Changing a nanobody against a Raineyella protein

The target is the protein-tyrosine-phosphatase-like N-terminal domain-containing protein from Raineyella, possibly just one domain of it.

Target sequence: MDAERDRLISQIVRELTPGYRGVFDPDQIATVVNDAWDLLEHHSTINSYLPNLVTRRAREQLAALTAV

Starting nanobody, numbered sequentially along the chain: DVQLVESGGGLVNPGGSLRLSCAASGRRTSFLATGWFRQAPGKEREFVVAIFLNGKTRDAVSLEGRFTISRDNAKNTVYLQINSLRPEDTAVYYCASALLVPPDLRFLPESADYWGQGTLVTVSS

Predicted complex (target, then binder):
Amino acid sequence: MDAERDRLISQIVRELTPGYRGVFDPDQIATVVNDAWDLLEHHSTINSYLPNLVTRRAREQLAALTAV
Amino acid sequence: DVQLVESGGGLVNPGGSLRLSCAASGRRTSFLATGWFRQAPGKEREFVVAIFLNGKTRDAVSLEGRFTISRDNAKNTVYLQINSLRPEDTAVYYCASALLVPPDLRFLPESADYWGQGTLVTVSS
Repeated sequence: MDAERDRLISQIVRELTPGYRGVFDPDQIATVVNDAWDLLEHHSTINSYLPNLVTRRAREQLAALTAV
Repeated sequence: DVQLVESGGGLVNPGGSLRLSCAASGRRTSFLATGWFRQAPGKEREFVVAIFLNGKTRDAVSLEGRFTISRDNAKNTVYLQINSLRPEDTAVYYCASALLVPPDLRFLPESADYWGQGTLVTVSS
């Protein structure tokens, strides 16, 4: 079980949620964060950087969704 | 462990309508983008329509609104409604989903992370 991933994703979602109140609900933000994690995990060999990379990618994806 | 399964294809008369379904199951059933592509014999796979996580949709301009996408989150299913069917709509229709919003919001085949196996739509001539 990857309980540390779950804790880190929850933290990232909590950090991102206030900036998107009224635009995305927490479940939508969690979808974006989990997808970013899945993709970046395959491209990274250094897991200590992964939460920061995931957060940045999730912000980019949420911004792109707003532009749709 | 992510599966997309299309259904609803078949033989239809010109001018008819058809509704295709794409059911998602497995580890993830919600995606940043889900869409439909089609591939006619001897041609490249082409974009038809997509729906994004926020509910907005984008369709191929050349199809002039005959193809409408919708989503039922409770059933983890995305639908393609095809109206005013023409013989040139004959193709295998594929459901696809993406983990990233495509650049410039163009949902190209190479942008898709998951694909269904396809469902055949044949419009009699």

Every structure and change in binding described here is a computed prediction, not a measurement.

Trial 1. How is binding affected by S30H+L99V+L100Y+L105H? Prediction: It isn't, really, so the starting design remains the running best. In the binder's CDR3, V99 and Y100 both lose the target's L39, while H105 gains a hydrogen bond to the backbone of target A64. In CDR1, H30 only grazes target T31. Gains and losses may cancel.

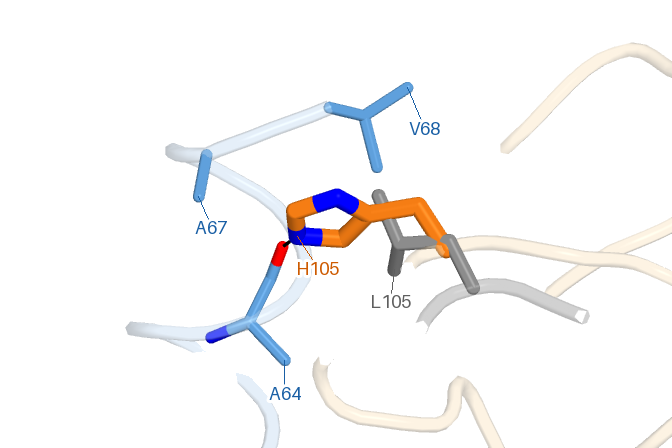
L105H beside target A64, A67 and V68, with the old side chain gray, the new one orange and target residues blue. These views use one predicted model apiece and draw its polar contacts as dashes; the text counts only contacts that most of the models share.

Trial 2. What verdict describes the binding consequence of L32E+L105V? Prediction: Decline. The variant cannot be placed reliably on the target. The binder's L32 lies against target V32, D35 and Q61, where glutamate would put one negative charge beside another. That seems a likelier cause than shortening binder L105.

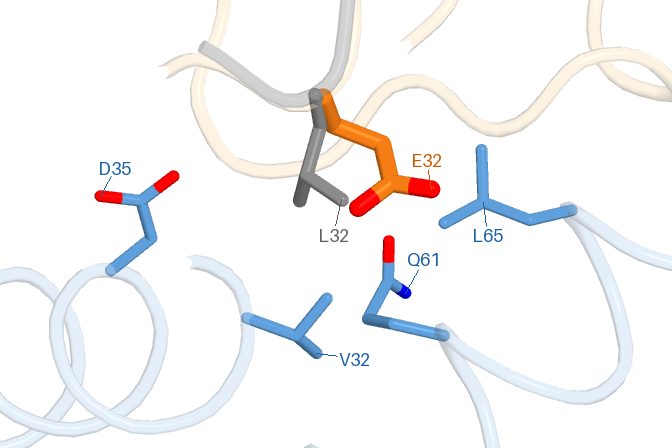
L32E, laid onto the earlier pose, near target V32, D35, Q61 and L65.

Trial 3. If R28D+V101F were made, would the binder lose grip? Prediction: Yes, its grip would loosen, and its position becomes uncertain. Binder R28 forms salt bridges with target D35 and D38, which aspartate would be expected to repel. Phenylalanine may also crowd the spot binder V101 fills against target A64 and L65.

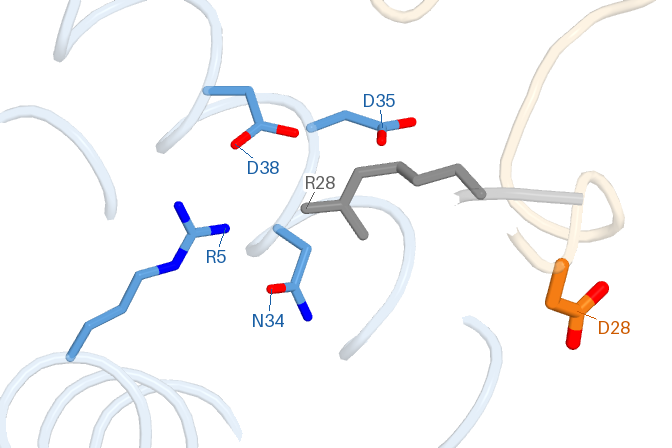
R28D, laid onto the earlier pose, near target R5, N34, D35 and D38.

Trial 4. Tighter or looser binding after R28Y+L32N? Prediction: Looser, with no dependable model of the complex. Tyrosine cannot reproduce binder R28's salt bridges, and polar asparagine is probably a poor substitute for leucine against target V32. Either loss could be responsible.

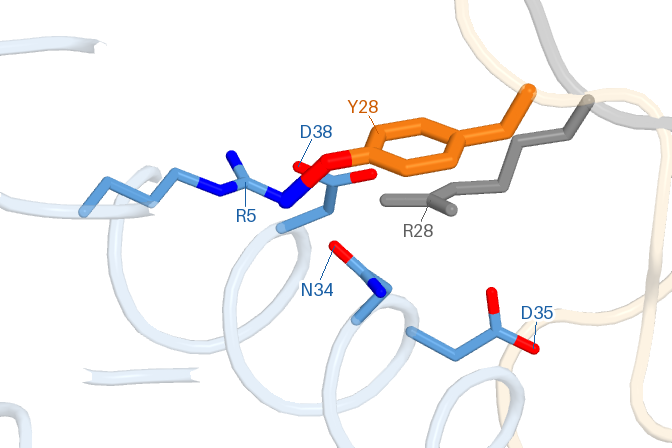
R28Y near target R5, N34, D35 and D38.

Trial 5. How does binding respond to L32I+F52H+L99I+L105Q? Prediction: Negatively, and the new contacts are uncertain. Binder F52, in CDR2, and L105 both touch target V68, and both become more polar. The isoleucines keep their positions hydrophobic but alter the shape offered to target D35. No single change can be blamed.

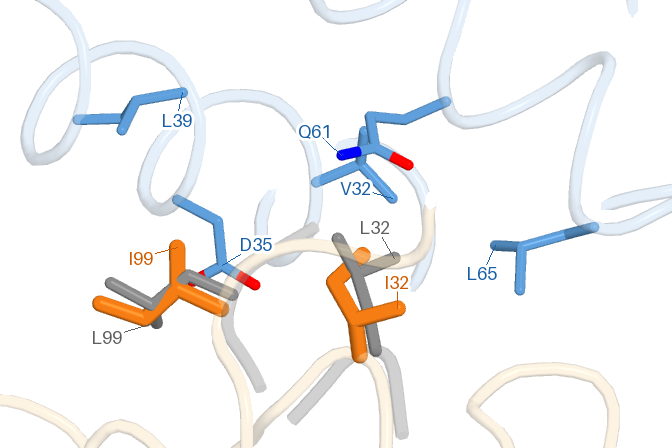
L32I and L99I among target V32, D35, L39, Q61 and L65.

Trial 6. Which word sums up the effect of L53N+L100I on binding? Prediction: Decline, without a convincing pose. Binder L53 nestles among target Q28, T31 and L65, and asparagine would remove much of that nonpolar contact. Isoleucine, which branches closer to the backbone, may also fit differently from binder L100 against target L39, R57 and Q61.

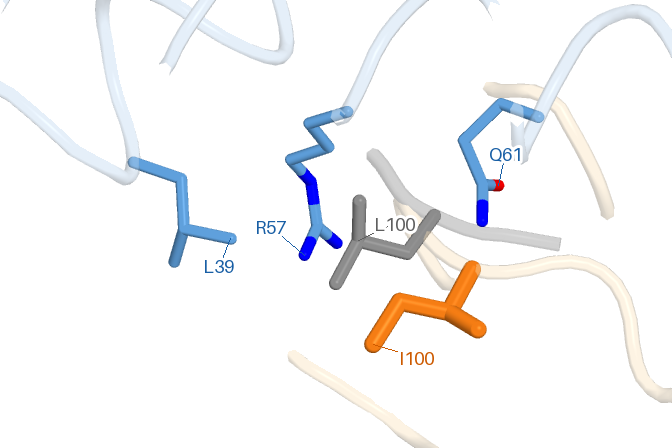
L100I beside target L39, R57 and Q61.

Trial 7. Would the binder lose grip with R27N+S30Q? Prediction: No, its grip stays about the same, though the pose is doubtful. Asparagine cannot make binder R27's salt bridge to target D38, which suggests that bridge is dispensable. Binder S30 has little contact to lose. The running best is unchanged.

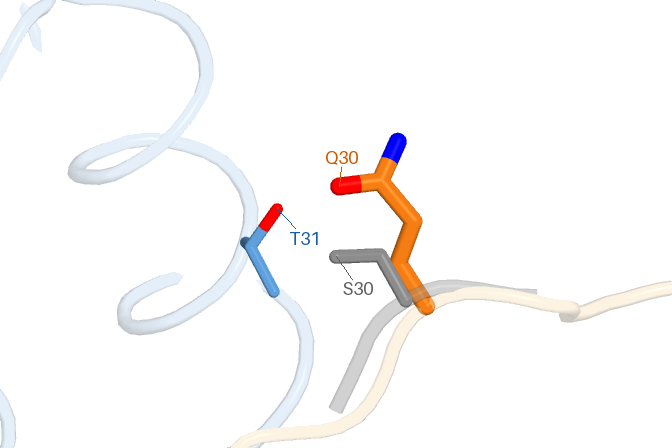
S30Q beside target T31.

Trial 8. Is binding tighter or looser after K56V+V101W? Prediction: Looser, and no clear binding arrangement emerges. Valine gives up binder K56's hydrogen bond to the backbone of target V68. Tryptophan, like phenylalanine earlier, may be too bulky at binder position 101, whose backbone hydrogen-bonds to target Q61.

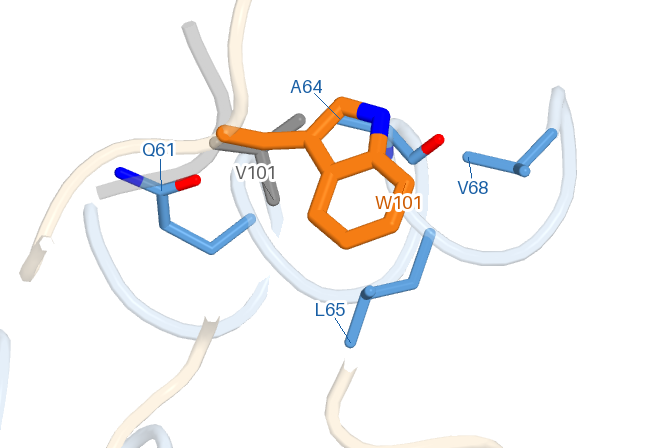
V101W near target Q61, A64, L65 and V68.

Trial 9. How is binding affected by S30T+N54Q? Prediction: Positively, and this becomes the running best. The longer Q54 keeps the binder's hydrogen bond to the backbone of target L65 and now lies against target F24 and L65. Binder T30 settles onto target T31. This added contact plausibly outweighs the loss of binder R27's salt bridge and R28's contacts with target N34.

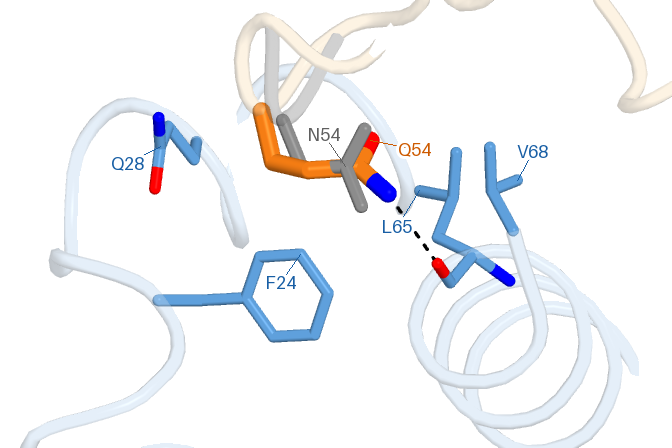
N54Q among target F24, Q28, L65 and V68.

Trial 10. What change in binding follows K56V+L105I? Prediction: None to speak of, so neither change is kept. Binder V56 still touches target V68, and binder R58 takes over the hydrogen bond to its backbone. Binder I105 keeps target V68 but loses A67. This tolerance points toward V101W as the trouble in trial 8.

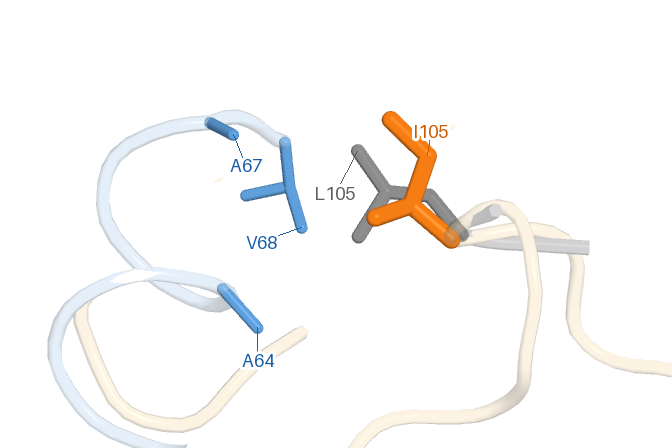
L105I beside target A64, A67 and V68.

Trial 11. If L53Y+R58Y+L99P+L105M were made, would the grip weaken? Prediction: Yes, it would loosen greatly, leaving no trustworthy pose. Tyrosine may overfill binder L53's niche, and R58Y alters a contact with target V68. Proline could distort CDR3 where binder L99 meets target D35 and L39. These effects cannot be separated from one another or from L105M.

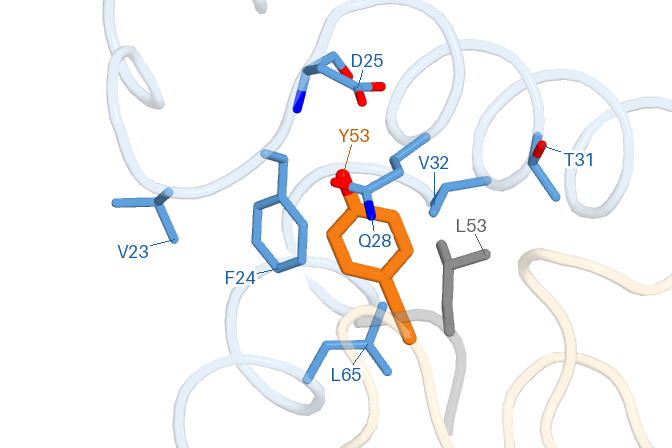
L53Y, laid onto the earlier pose, among target V23, F24, D25, Q28, T31, V32 and L65.

Trial 12. Tighter or looser with T29S+T30G+F52Y+V101I? Prediction: Tighter, and all four changes enter the running best. Binder S29 hydrogen-bonds to target D35, where T29 had no steady contact, while G30 eases off target T31. Binder Y52 stays against target L65 and V68, and I101 keeps its backbone bond to target Q61. Binder R27 regains its salt bridge. The new polar contacts may help, but the credit belongs to the set.

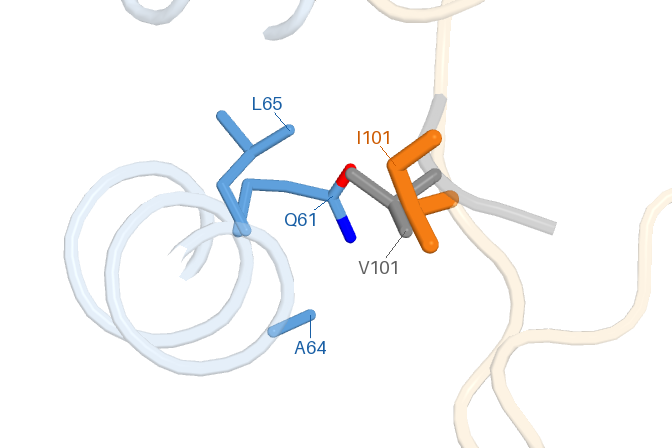
V101I beside target Q61, A64 and L65.

Trial 13. How does binding fare with G30Q+L53E+I101V+L105I? Prediction: Much worse, and the binder's placement is unresolved. Binder Q30, V101 and I105 have each been tolerated in earlier designs. Suspicion therefore falls on L53E, which puts a charge where leucine meets the target's hydrophobic L65.

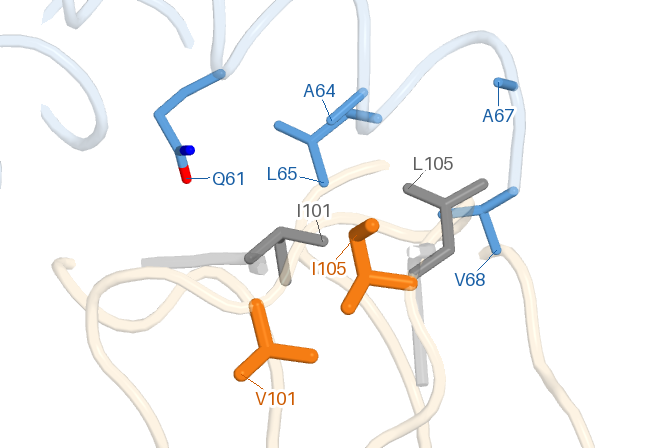
L105I and I101V, laid onto the earlier pose, near target Q61, A64, L65, A67 and V68.

Trial 14. What word captures the change in binding from R27E+S29Y? Prediction: None, essentially, and the running best stands. Binder E27 loses the salt bridges to target D35 and D38. Binder Y29 trades the hydrogen bond to D35 for contact with target N34 and a backbone bond to target T31. This part of CDR1 appears adaptable.

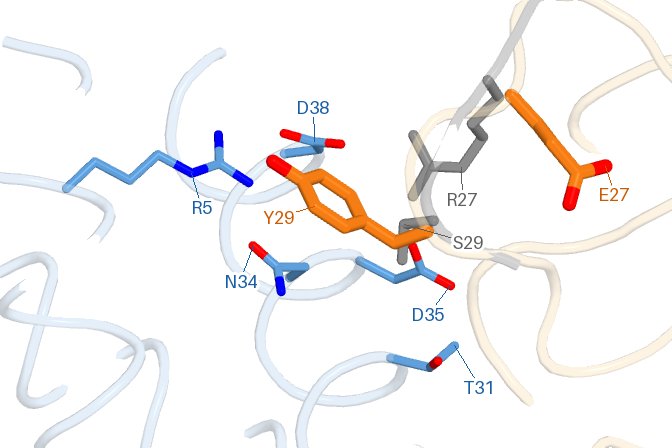
S29Y and R27E near target R5, T31, N34, D35 and D38.

Trial 15. Would Y52R+R58L cost the binder its grip? Prediction: Yes, it would loosen sharply, with no credible pose. Arginine replaces the binder's aromatic ring against the nonpolar target L65 and V68. Leucine cannot supply binder R58's side-chain hydrogen bond to the backbone of V68. Both changes probably disturb the hold on the target's C-terminal end.

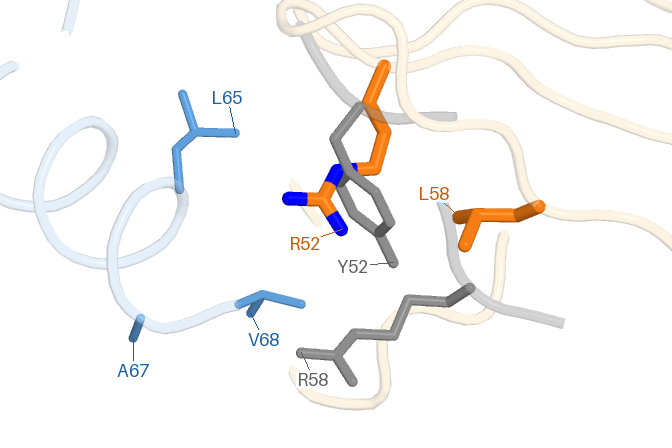
Y52R and R58L near target L65, A67 and V68.

Trial 16. Tighter or looser binding after F31E+R58K? Prediction: Far looser, and the complex is poorly defined. Binder F31 only brushes target T31 and D35, so its contacts alone do not explain this. Glutamate might repel D35 or unsettle CDR1, and lysine might not reproduce binder R58's hydrogen bonding despite sharing its charge.

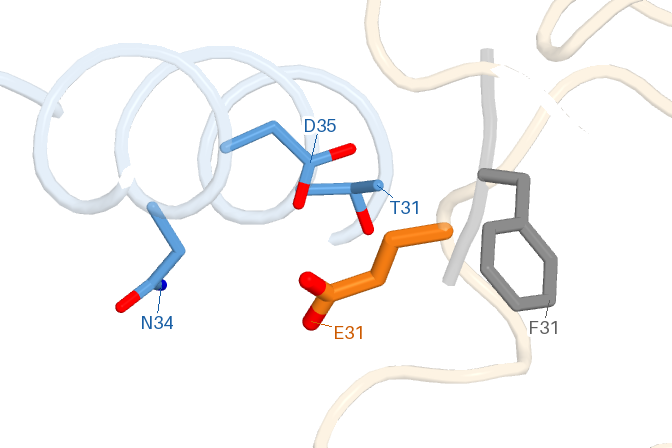
F31E, laid onto the earlier pose, near target T31, N34 and D35.

Trial 17. How is binding affected by L105G+D113N? Prediction: Positively, making this the running best. Binder G105 gives up leucine's contact with target A64 and A67, N113 only skims target L39, and binder R58 gains a hydrogen bond to the backbone of A67. The contacts leave the gain largely unexplained. Glycine may let CDR3 relax, or removing a negative charge may suit the target's acidic patch.

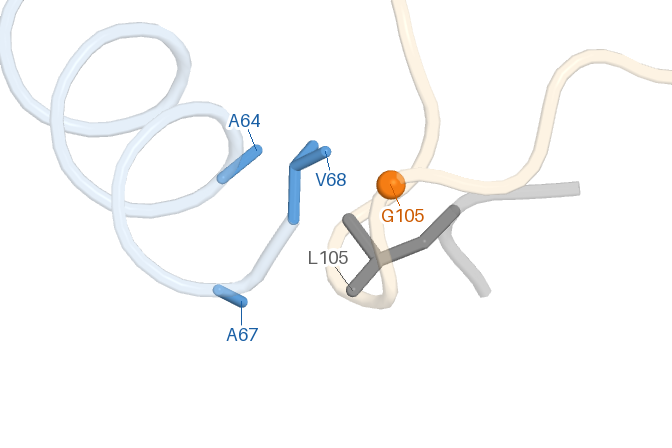
L105G beside target A64, A67 and V68.

Trial 18. Which word describes binding after Q54D+L100K+I101H+P103G? Prediction: Decline, a steep one, with no reliable pose. Aspartate probably lacks binder Q54's reach to target F24, and lysine at binder position 100 would bring positive charge near target R57. Histidine puts a polar ring where binder I101 meets target A64 and L65, while P103G may slacken CDR3. Any of these could contribute.

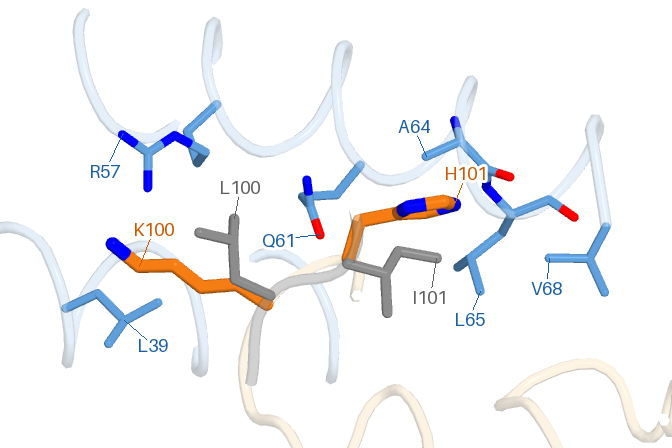
I101H and L100K, laid onto the earlier pose, near target L39, R57, Q61, A64, L65 and V68.

The overall best is the design from trial 17, carrying T29S+S30G+F52Y+N54Q+V101I+L105G+D113N. It is predicted to bind far better than the start, and its interface is modelled with confidence.

Final sequence: DVQLVESGGGLVNPGGSLRLSCAASGRRSGFLATGWFRQAPGKEREFVVAIYLQGKTRDAVSLEGRFTISRDNAKNTVYLQINSLRPEDTAVYYCASALLIPPDGRFLPESANYWGQGTLVTVSS

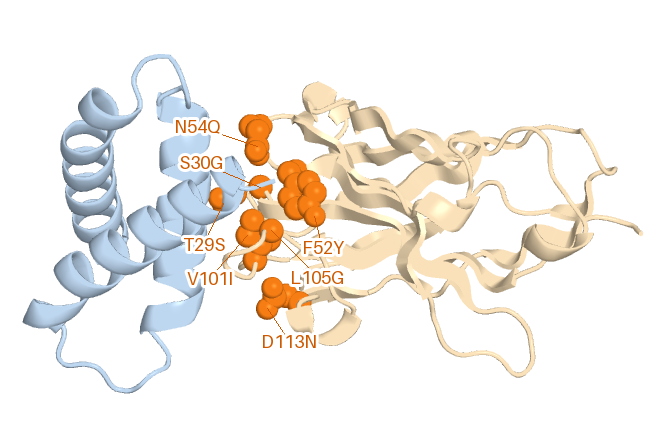
The final complex, with the target pale blue, the binder pale orange and side chains that differ from the start as orange spheres.

The predictions favor a binder that covers the target's helices with nonpolar side chains: leucine at binder positions 32, 53, 99 and 100, an aromatic ring at 52 and a compact aliphatic residue at 101. Together these meet target V32, L39, A64, L65 and V68. Around them, the favored design hydrogen-bonds to the target's backbone through Q54 and R58, to target Q61 through the backbone of I101, and to target D35 through S29. Binder positions 27, 29, 30, 56 and 105 appear more forgiving.

The predictions disfavor variants with polar or charged residues at binder positions 32 and 53, arginine at 52, rings at 101, acidic residues at 28 or 31, or any of the tested replacements for R58. Because every change came with others, these preferences are inferences from combinations.